# An antibody Fv meets a DUF4176 protein

Let us begin with an aspartate. It sits in a short loop between two strands of our target, a DUF4176 domain-containing protein from Bacilli, and both chains of an antibody Fv gather around it. Nothing here is measured: the complexes are predicted, and effects on binding are computed from their interfaces.

Target: MEILPIGSVVQLKNGDIKLMILNRAPLYNQDGVIGYFDYSACIYPAGKIEDQVYFFNNENIEKIYFKGYVDDQEKLFQEQYEEKIKNIQYPKFKVENE

Starting design: VH: QVQLVQSGAEVKKPGSSVKVSCKASGGTYKEYVFSWVRQAPGQGLEWMGSILTNKGIPNYAQKFQGRVTITADESTSTAYMELSSLRSEDTAVYYCARTRIMKDRHWGQGTLVTVSS VL: DIQMTQSPSSVSASVGDRVTITCRASQGIGRRLNWYQQKPGKAPKLLIYAASNLQSGVPSRFSGSGSGTDFTLTISSLQPEDFATYYCQQGFNDLTFGQGTKVEIK

Predicted complex (target, then binder):
């Protein structure tokens, strides 16, 4: 269960567009209830247009076209990620099949 | 089709409590947020609070903190809203809504609660 | 607290007219804006979610646009069943509704 780096380009199981990952463990507020997803992303290659952002989890990914840049800072982020998520005060939201 | 059916109208005295139920049918998803919104006569819509059903995590509007309790029973697909220390200004139609995370929302028919001496 | 301001408060229109309702948020909310229709004695009905997405079963004459702080609901050709009150609602943090816009028959 390795979290993808920002800048990774993916396609979702129910989608036909490419998305580029912007954030890991982003928060989402649904009617005052806050939870998190594995990722938020923008449209590839256009980028973030008119605040359009997509939220999803690892299990929603069909294909990875490109893994983002990994340096020592990203390696450290990945080492610490599981502990950060264990201590997170918010529930994990799911994106269920339609 | 998703349908939300609320309990019937109630007449209450000031200082008492009311508990409104909202039973959902339809839909196959495991995670829903139930929200409670009220509308006083001739007024707009006012959020009271919400609950994440499969985890029982509520959040309340500041105005109602301490007076409102929102619960859910997953086995019966029913949410409840209880409002205590009723006053005449609590006279309103109380609506429930069920929302799939990031997706569609469906509303109950509303429950008129009248608070009078 | 995010305040949602709708304009106009009411509009008088005829069947077939194009109707435009605006909604302004007191701070940026991205695309986290919904539009509702409410008829007297009925629950609100979701029309548009995430600024521009049409809810299933809603006629295509309804459309939404905007991001950030300024949003618009458009009814391209008003029908008799469209006479109602319309609300915007931000979903960025808590639920906050605009004060409503009443669409009345001329």
């Amino acid at each position: 269960m390795e979290i993808l780096p920002i800048g990774s380009v993916v396609q979702l199981k129910n989608g036909d567009i490419k998305l580029m990952i912007l954030n890991r463990a982003p928060l989402y507020n649904q009617d005052g209830v806050i939870g998190y997803f594995d990722y938020s992303a923008c449209i590839y290659p256009a980028g973030k247009i008119e605040d359009q952002v997509y939220f999803f989890n690892n299990e929603n990914i069909e294909k990875i076209y490109f893994k983002g840049y990994v340096d020592d800072q990203e390696k450290l982020f990945q080492e610490q990620y599981e502990e950060k998520i264990k201590n997170i005060q918010y529930p994990k939201f799911k994106v269920e099949n339609e | 089709q998703v349908q939300l059916v609320q309990s019937g109208a109630e007449v209450k005295k000031p200082g008492s409590s009311v508990k409104v139920s909202c039973k959902a049918s339809g839909g196959t998803y495991k995670e829903y947020v139930f929200s409670w919104v009220r509308q006083a006569p001739g007024q707009g819509l006012e959020w009271m609070g919400s609950i994440l059903t499969n985890k029982g995590i509520p959040n309340y509007a500041q105005k109602f903190q301490g007076r409102v309790t929102i619960t859910a029973d997953e086995s019966t697909s029913t949410a409840y809203m209880e409002l205590s220390s009723l006053r005449s200004e609590d006279t309103a139609v109380y609506y429930c809504a069920r929302t799939r995370i990031m997706k569609d929302r469906h509303w109950g028919q509303g429950t008129l609660v009248t608070v009078s001496s | 607290d995010i305040q949602m301001t709708q304009s106009p408060s009411s509009v008088s229109a005829s069947v077939g007219d194009r109707v435009t309702i605006t909604c302004r948020a007191s701070q940026g909310i991205g695309r986290r804006l919904n539009w509702y229709q409410q008829k007297p004695g009925k629950a609100p009905k979701l029309l548009i979610y995430a600024a521009s997405n049409l809810q299933s079963g809603v006629p295509s004459r309804f459309s939404g646009s905007g991001s950030g702080t300024d949003f618009t609901l458009t009814i391209s050709s008003l029908q008799p069943e469209d006479f109602a009150t319309y609300y915007c609602q931000q979903g960025f943090n808590d639920l906050t509704f605009g004060q409503g816009t009443k669409v009345e028959i001329k």

Binder residues carry H: or L: for the heavy or light chain, and unprefixed residues are the target's. Numbering runs sequentially along each chain.

Our aspartate is D31. It starts with hydrogen bonds to H:S35 and H:T99 and a salt bridge to H:R105. Nearby lie the aromatic Y28, F37, F55 and F93, and the acidic E50, D51, E96 and E98. Each variant is built on, and compared with, the best design so far, which we call the template.

## Variant 1

We start with V to H at position H:33, L to A at H:52, K to H at H:103 and G to N at L:30. Predicted binding is far weaker. No reliable complex emerges, so we reason from the template, where H:V33 lies against the D31 loop, H:L52 covers V33, P91 and F93, and H:K103 pairs with E98. Crowding, lost hydrophobic contact and lost charge could all contribute.

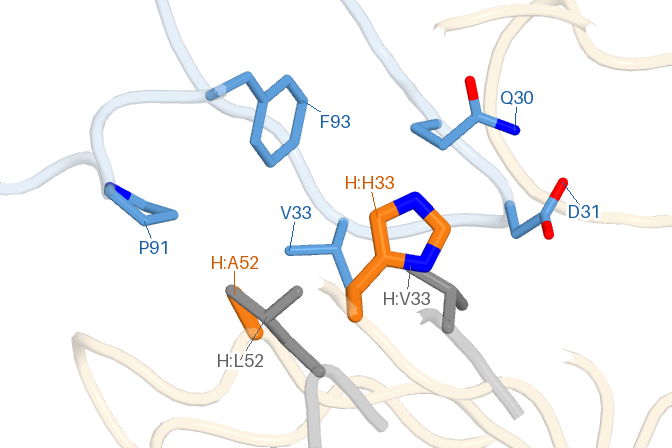
V to H at H:33 and L to A at H:52, old side chains gray and new orange, with target Q30, D31, V33, P91 and F93 in blue. Each close-up shows one of several predicted models, with close polar atoms joined by dashes; only those that persist from model to model count as bonds in the text.

## Variant 2

Next come N to D at position H:59, R to K at H:100, R to K at L:31 and R to T at L:32. This variant ranks far worse, and its placement is uncertain. The lysines preserve charge, but threonine probably cannot reproduce the hydrogen bonds from L:R32 to Y28 and the N29 backbone. Aspartate may likewise forfeit the bond between H:N59 and the G32 backbone.

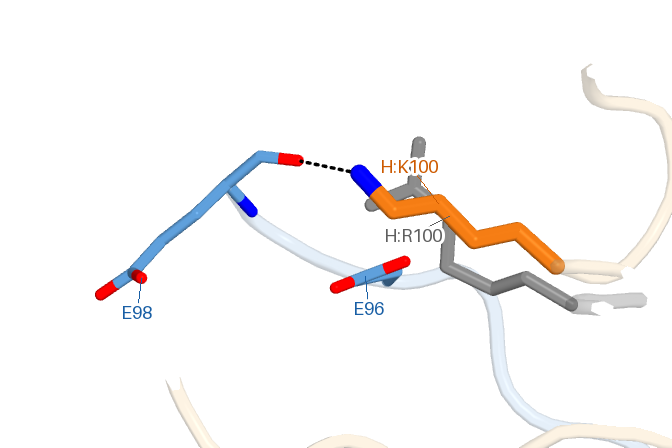
R to K at H:100, with target E96 and E98.

## Variant 3

Now take N to Y at position H:59, R to K at L:31, R to E at L:32 and G to D at L:91. Together they are predicted to weaken binding greatly. We have no dependable structure to inspect, but the light chain gains negative charge facing an already acidic target, and again loses the arginine lying against Y28.

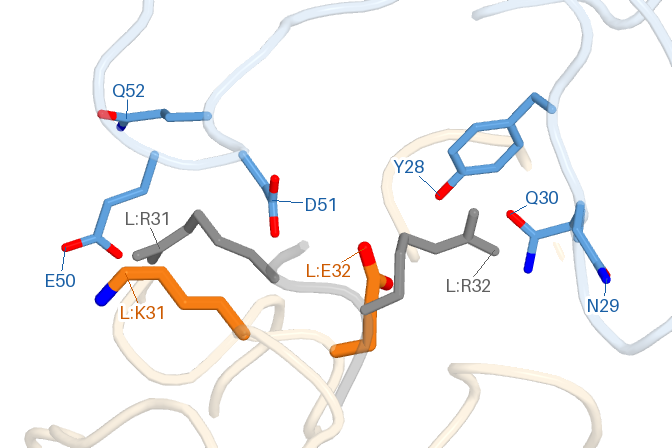
R to E at L:32 and R to K at L:31, near target Y28, N29, E50 and D51.

## Variant 4

Here we have I to A at position H:51, N to Y at H:59 and I to V at H:101. The design ranks far worse, with no trustworthy pose. In the template, H:I51 only grazes V33, so shrinking it may matter more to the antibody's own loop. Tyrosine could crowd G32, while valine shortens a side chain touching Y28, Q30 and F93.

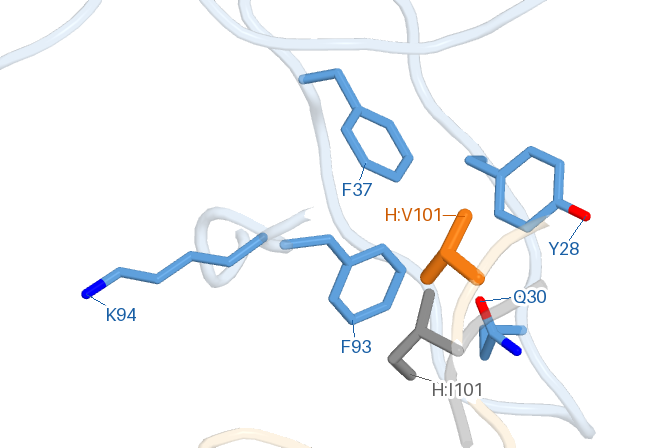
I to V at H:101, with target Y28, Q30, F37, F93 and K94.

## Variant 5

I to V at position H:101 returns, alongside L to F at L:95. Predicted binding is weaker. Valine still meets Y28, Q30 and F93, and phenylalanine still meets D31, so the local contacts do not explain the drop. Elsewhere, the H:K103 salt bridge to E98 and the L:N93 backbone bond to G32 disappear. Since a pose survives, valine alone probably does not account for variant 4.

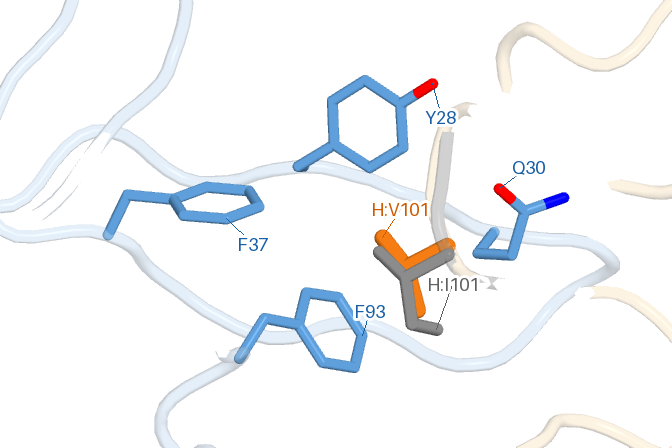
I to V at H:101, among target Y28, Q30, F37 and F93.

## Variant 6

Consider K to D at position H:30, V to H at H:33 and R to K at H:100. This combination ranks far worse and cannot be placed with confidence. H:K30 bonds to E96 through its backbone, so aspartate there would bring like charges together. Histidine may again be too bulky beside Q30, D31 and V33.

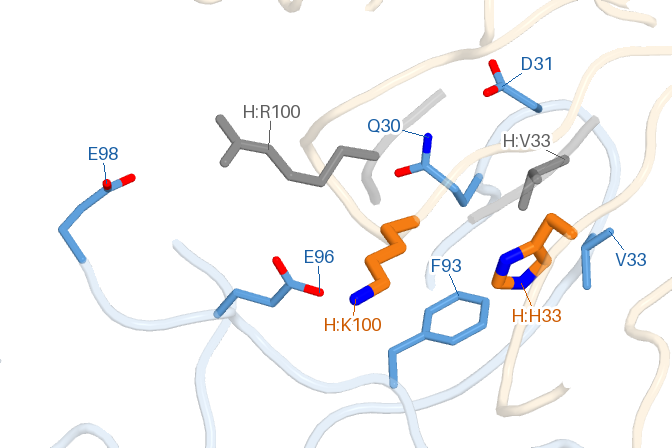
V to H at H:33 and R to K at H:100, with target D31, V33, E96 and E98.

## Variant 7

We pair S to R at position H:50 with K to R at H:103. Predicted binding is much weaker, and the complex is unresolved. Arginine near an aspartate sounds attractive, but the small H:S50 sits close enough to bond with the D31 backbone, and there may be no room for a long side chain. The H:103 substitution keeps the charge that faces E98.

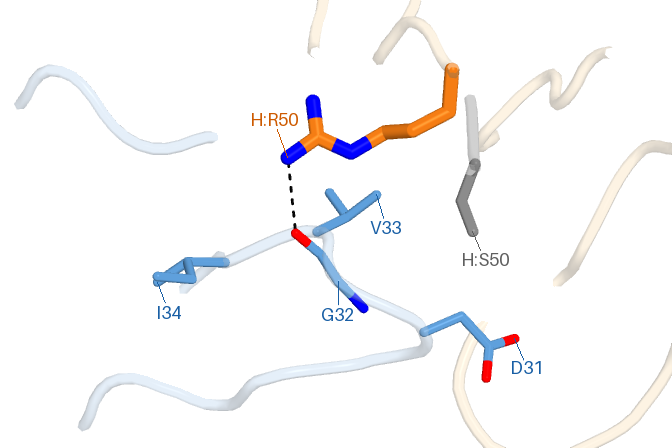
S to R at H:50, beside target D31, G32, V33 and I34.

## Variant 8

The substitutions are R to F at position H:105 and N to D at L:93. They are predicted to weaken binding sharply, leaving no convincing pose. Phenylalanine cannot replace the salt bridge to D31. L:N93 uses its backbone to hold N29 and G32, which aspartate could also do, though at the price of another negative charge near D31.

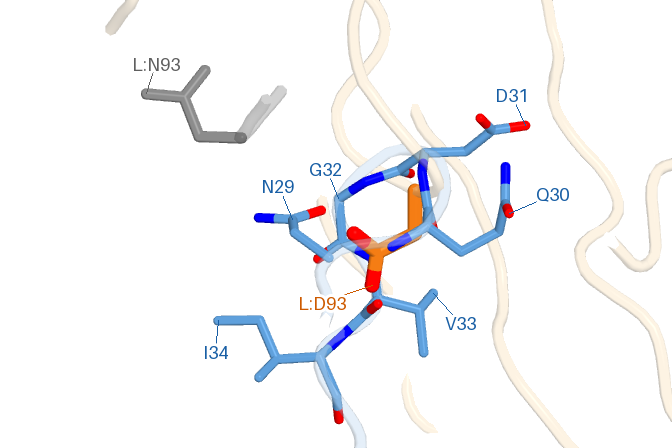
N to D at L:93, laid onto the template's pose beside target N29 through I34.

## Variant 9

Now we have E to Q at position H:31 and K to R at H:103. The variant ranks better. Glutamate bonds to the K94 backbone; glutamine keeps that bond, adds the K92 backbone and rests against F93. An amide can donate as well as accept hydrogen bonds, which plausibly suits exposed backbone. H:R103 retains the E98 salt bridge, while H:K55 loses its contact with P91 and L:N93 its bond to N29.

We cannot divide the credit, and both substitutions enter the template. Since arginine is tolerated at H:103, suspicion in variant 7 falls on H:50.

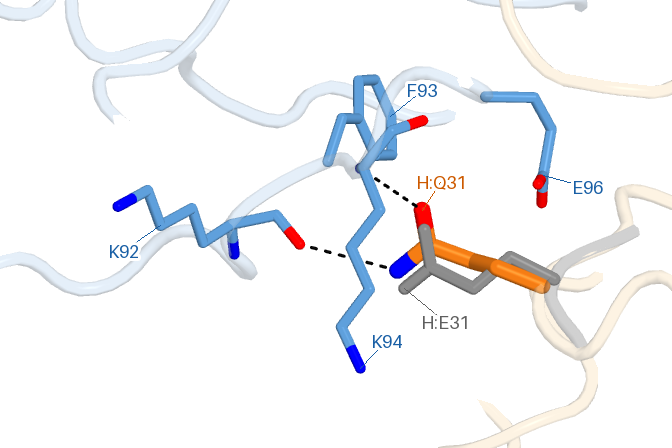
E to Q at H:31, with target K92, F93, K94 and E96.

## Variant 10

Take T to I at position H:99, M to L at H:102 and D to G at L:94. Predicted binding is stronger, and all three carry forward. Isoleucine trades a hydrogen bond to D31 for packing against Q30 and D31. Leucine gives up V95 but keeps Y28, F37, F55 and the backbone bond to Q30. Glycine removes an acid near D31, perhaps easing repulsion.

Elsewhere, H:R103 gains a bond to the E96 backbone, while L:N93 loses its bond to G32. Fit and charge may both contribute.

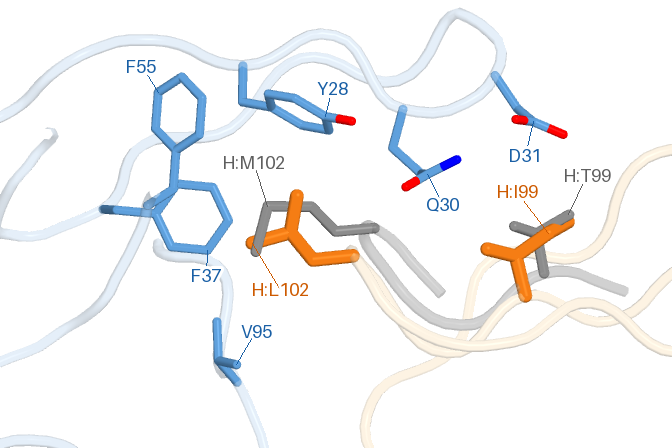
M to L at H:102 and T to I at H:99, with target Y28, Q30, D31, F37 and F55.

## Variant 11

Next are I to V at position H:99 and R to L at H:100. The pair ranks worse. Valine still touches Q30 but no longer reaches D31. Leucine lies against E96 and E98, where the template's arginine forms salt bridges. Either the shorter reach or the missing charge could explain the decline.

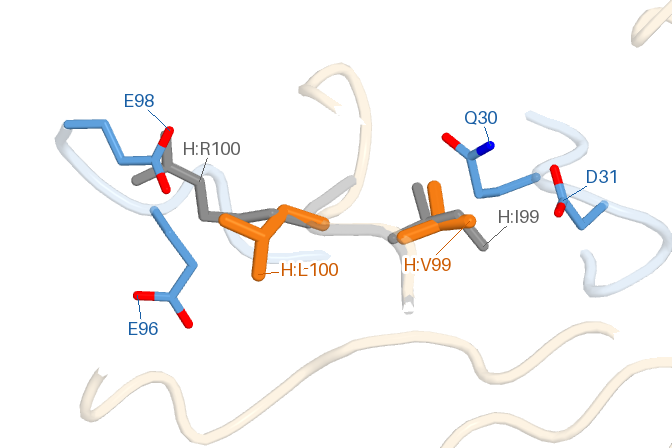
R to L at H:100 and I to V at H:99, with target Q30, D31, E96 and E98.

## Variant 12

This variant combines I to W at position H:99, L to F at H:102, R to L at H:103 and N to S at L:93. It ranks far worse, without a reliable complex. The larger rings may overfill the spaces beside D31 and against Y28, F37 and F55. Leucine also cannot form the H:103 salt bridge to E98.

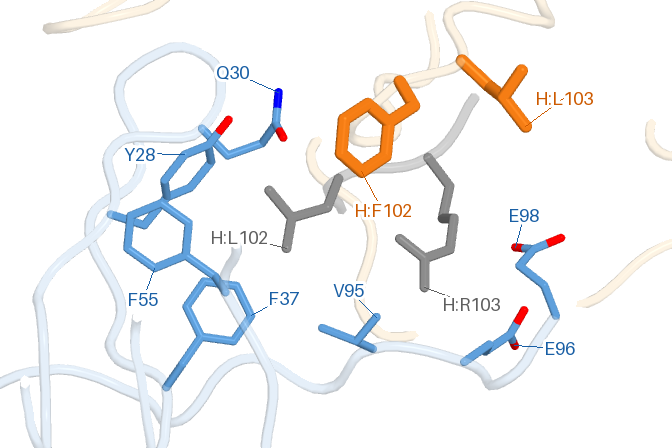
L to F at H:102 and R to L at H:103, laid onto the template's pose near target Y28, F37, F55 and E98.

## Variant 13

We turn to R to I at position H:105 and R to S at L:32. Predicted binding is far weaker, and no clear pose emerges. In the template, the first arginine pairs with D31, and the second holds Y28 and the N29 backbone. Losing either could be costly, as variants 2, 3 and 8 also suggest.

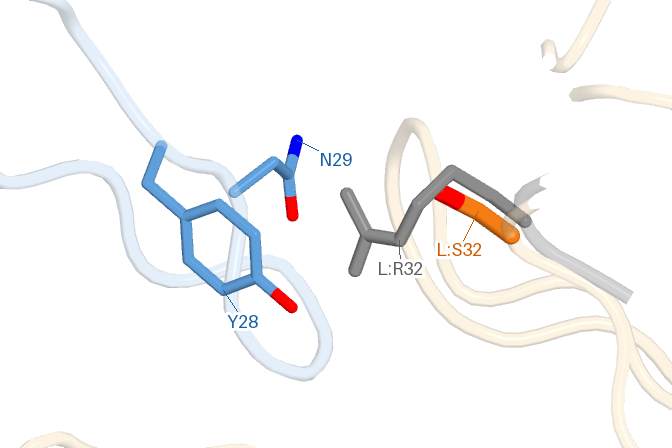
R to S at L:32, laid onto the template's pose beside target Y28 and N29.

## Variant 14

Here come S to I at position H:35, I to V at H:57, R to K at H:103 and G to I at L:30. The set is predicted to strengthen binding and becomes the template. H:I35 nestles against D31 in place of serine's hydrogen bond, echoing variant 10. L:I30 leans on D51, which glycine hardly reaches, and the L:G91 backbone gains a bond to N29.

Meanwhile, H:V57 lets go of P91, and H:K103 keeps the E98 salt bridge but loses the E96 backbone. The gains seem to outweigh these losses, although no substitution is isolated.

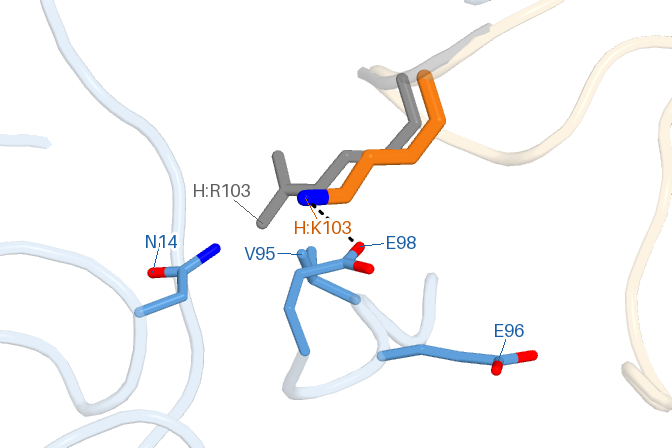
R to K at H:103, with target V95, E96 and E98.

## Variant 15

Consider Q to E at position H:31 with G to N at L:91. The result ranks worse. Glutamate keeps K94 but loses the K92 backbone bond and the F93 contact, mirroring variant 9. Asparagine retains the backbone bond to N29 and adds hydrogen bonds to N29 and the D31 backbone. Added bonds, then, do not guarantee a better rank: the loss at H:31 may dominate, or asparagine may carry a cost of its own.

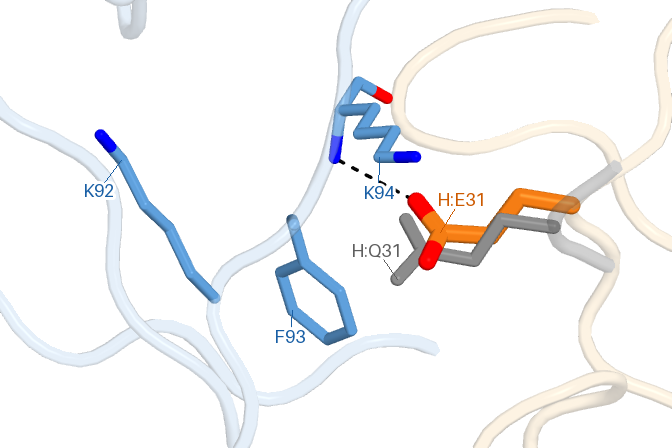
Q to E at H:31, with target K92, F93 and K94.

## What this target wants

Our best design is variant 14, with predicted binding far stronger than at the start. It carries the new residues H:Q31, H:I35, H:V57, H:I99, H:L102, L:I30 and L:G94.

Final design: VH: QVQLVQSGAEVKKPGSSVKVSCKASGGTYKQYVFIWVRQAPGQGLEWMGSILTNKGVPNYAQKFQGRVTITADESTSTAYMELSSLRSEDTAVYYCARIRILKDRHWGQGTLVTVSS VL: DIQMTQSPSSVSASVGDRVTITCRASQGIIRRLNWYQQKPGKAPKLLIYAASNLQSGVPSRFSGSGSGTDFTLTISSLQPEDFATYYCQQGFNGLTFGQGTKVEIK

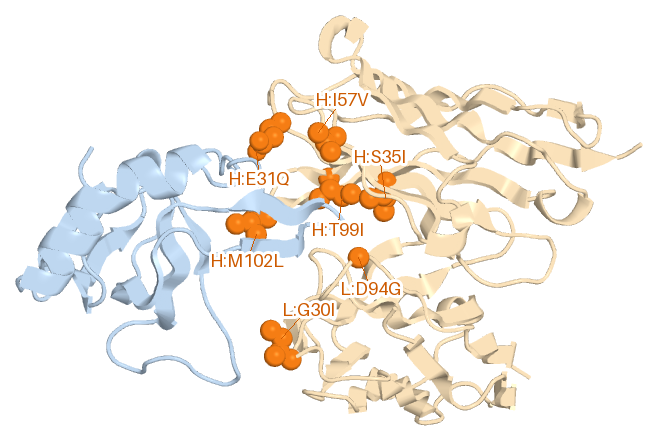
The whole final complex, target pale blue and binder pale orange, with side chains that differ from the start as orange spheres.

So, back to our aspartate. The predictions favor pairing D31 with arginine at H:105 and surrounding it with aliphatic side chains: H:I35, H:I99 and L:L95. Compact residues, H:V33, H:S50 and H:N59, fit along the same turn. The aromatic surface suits leucine and isoleucine at H:52, H:101 and H:102, with L:R32 holding Y28. An amide at H:31 suits the K92 and K94 backbone, and positive charges at H:100, H:103 and L:31 complement the acidic edges.

The predictions disfavor removing the arginines at H:105 and L:32, putting rings or long side chains at H:33, H:50, H:59 or H:99, and adding acids near the target's own. Because every variant changes several residues, these preferences remain inferences about what a binder needs: a snug hydrophobic fit around the D31 loop, with positive charge where the target's acids can reach it.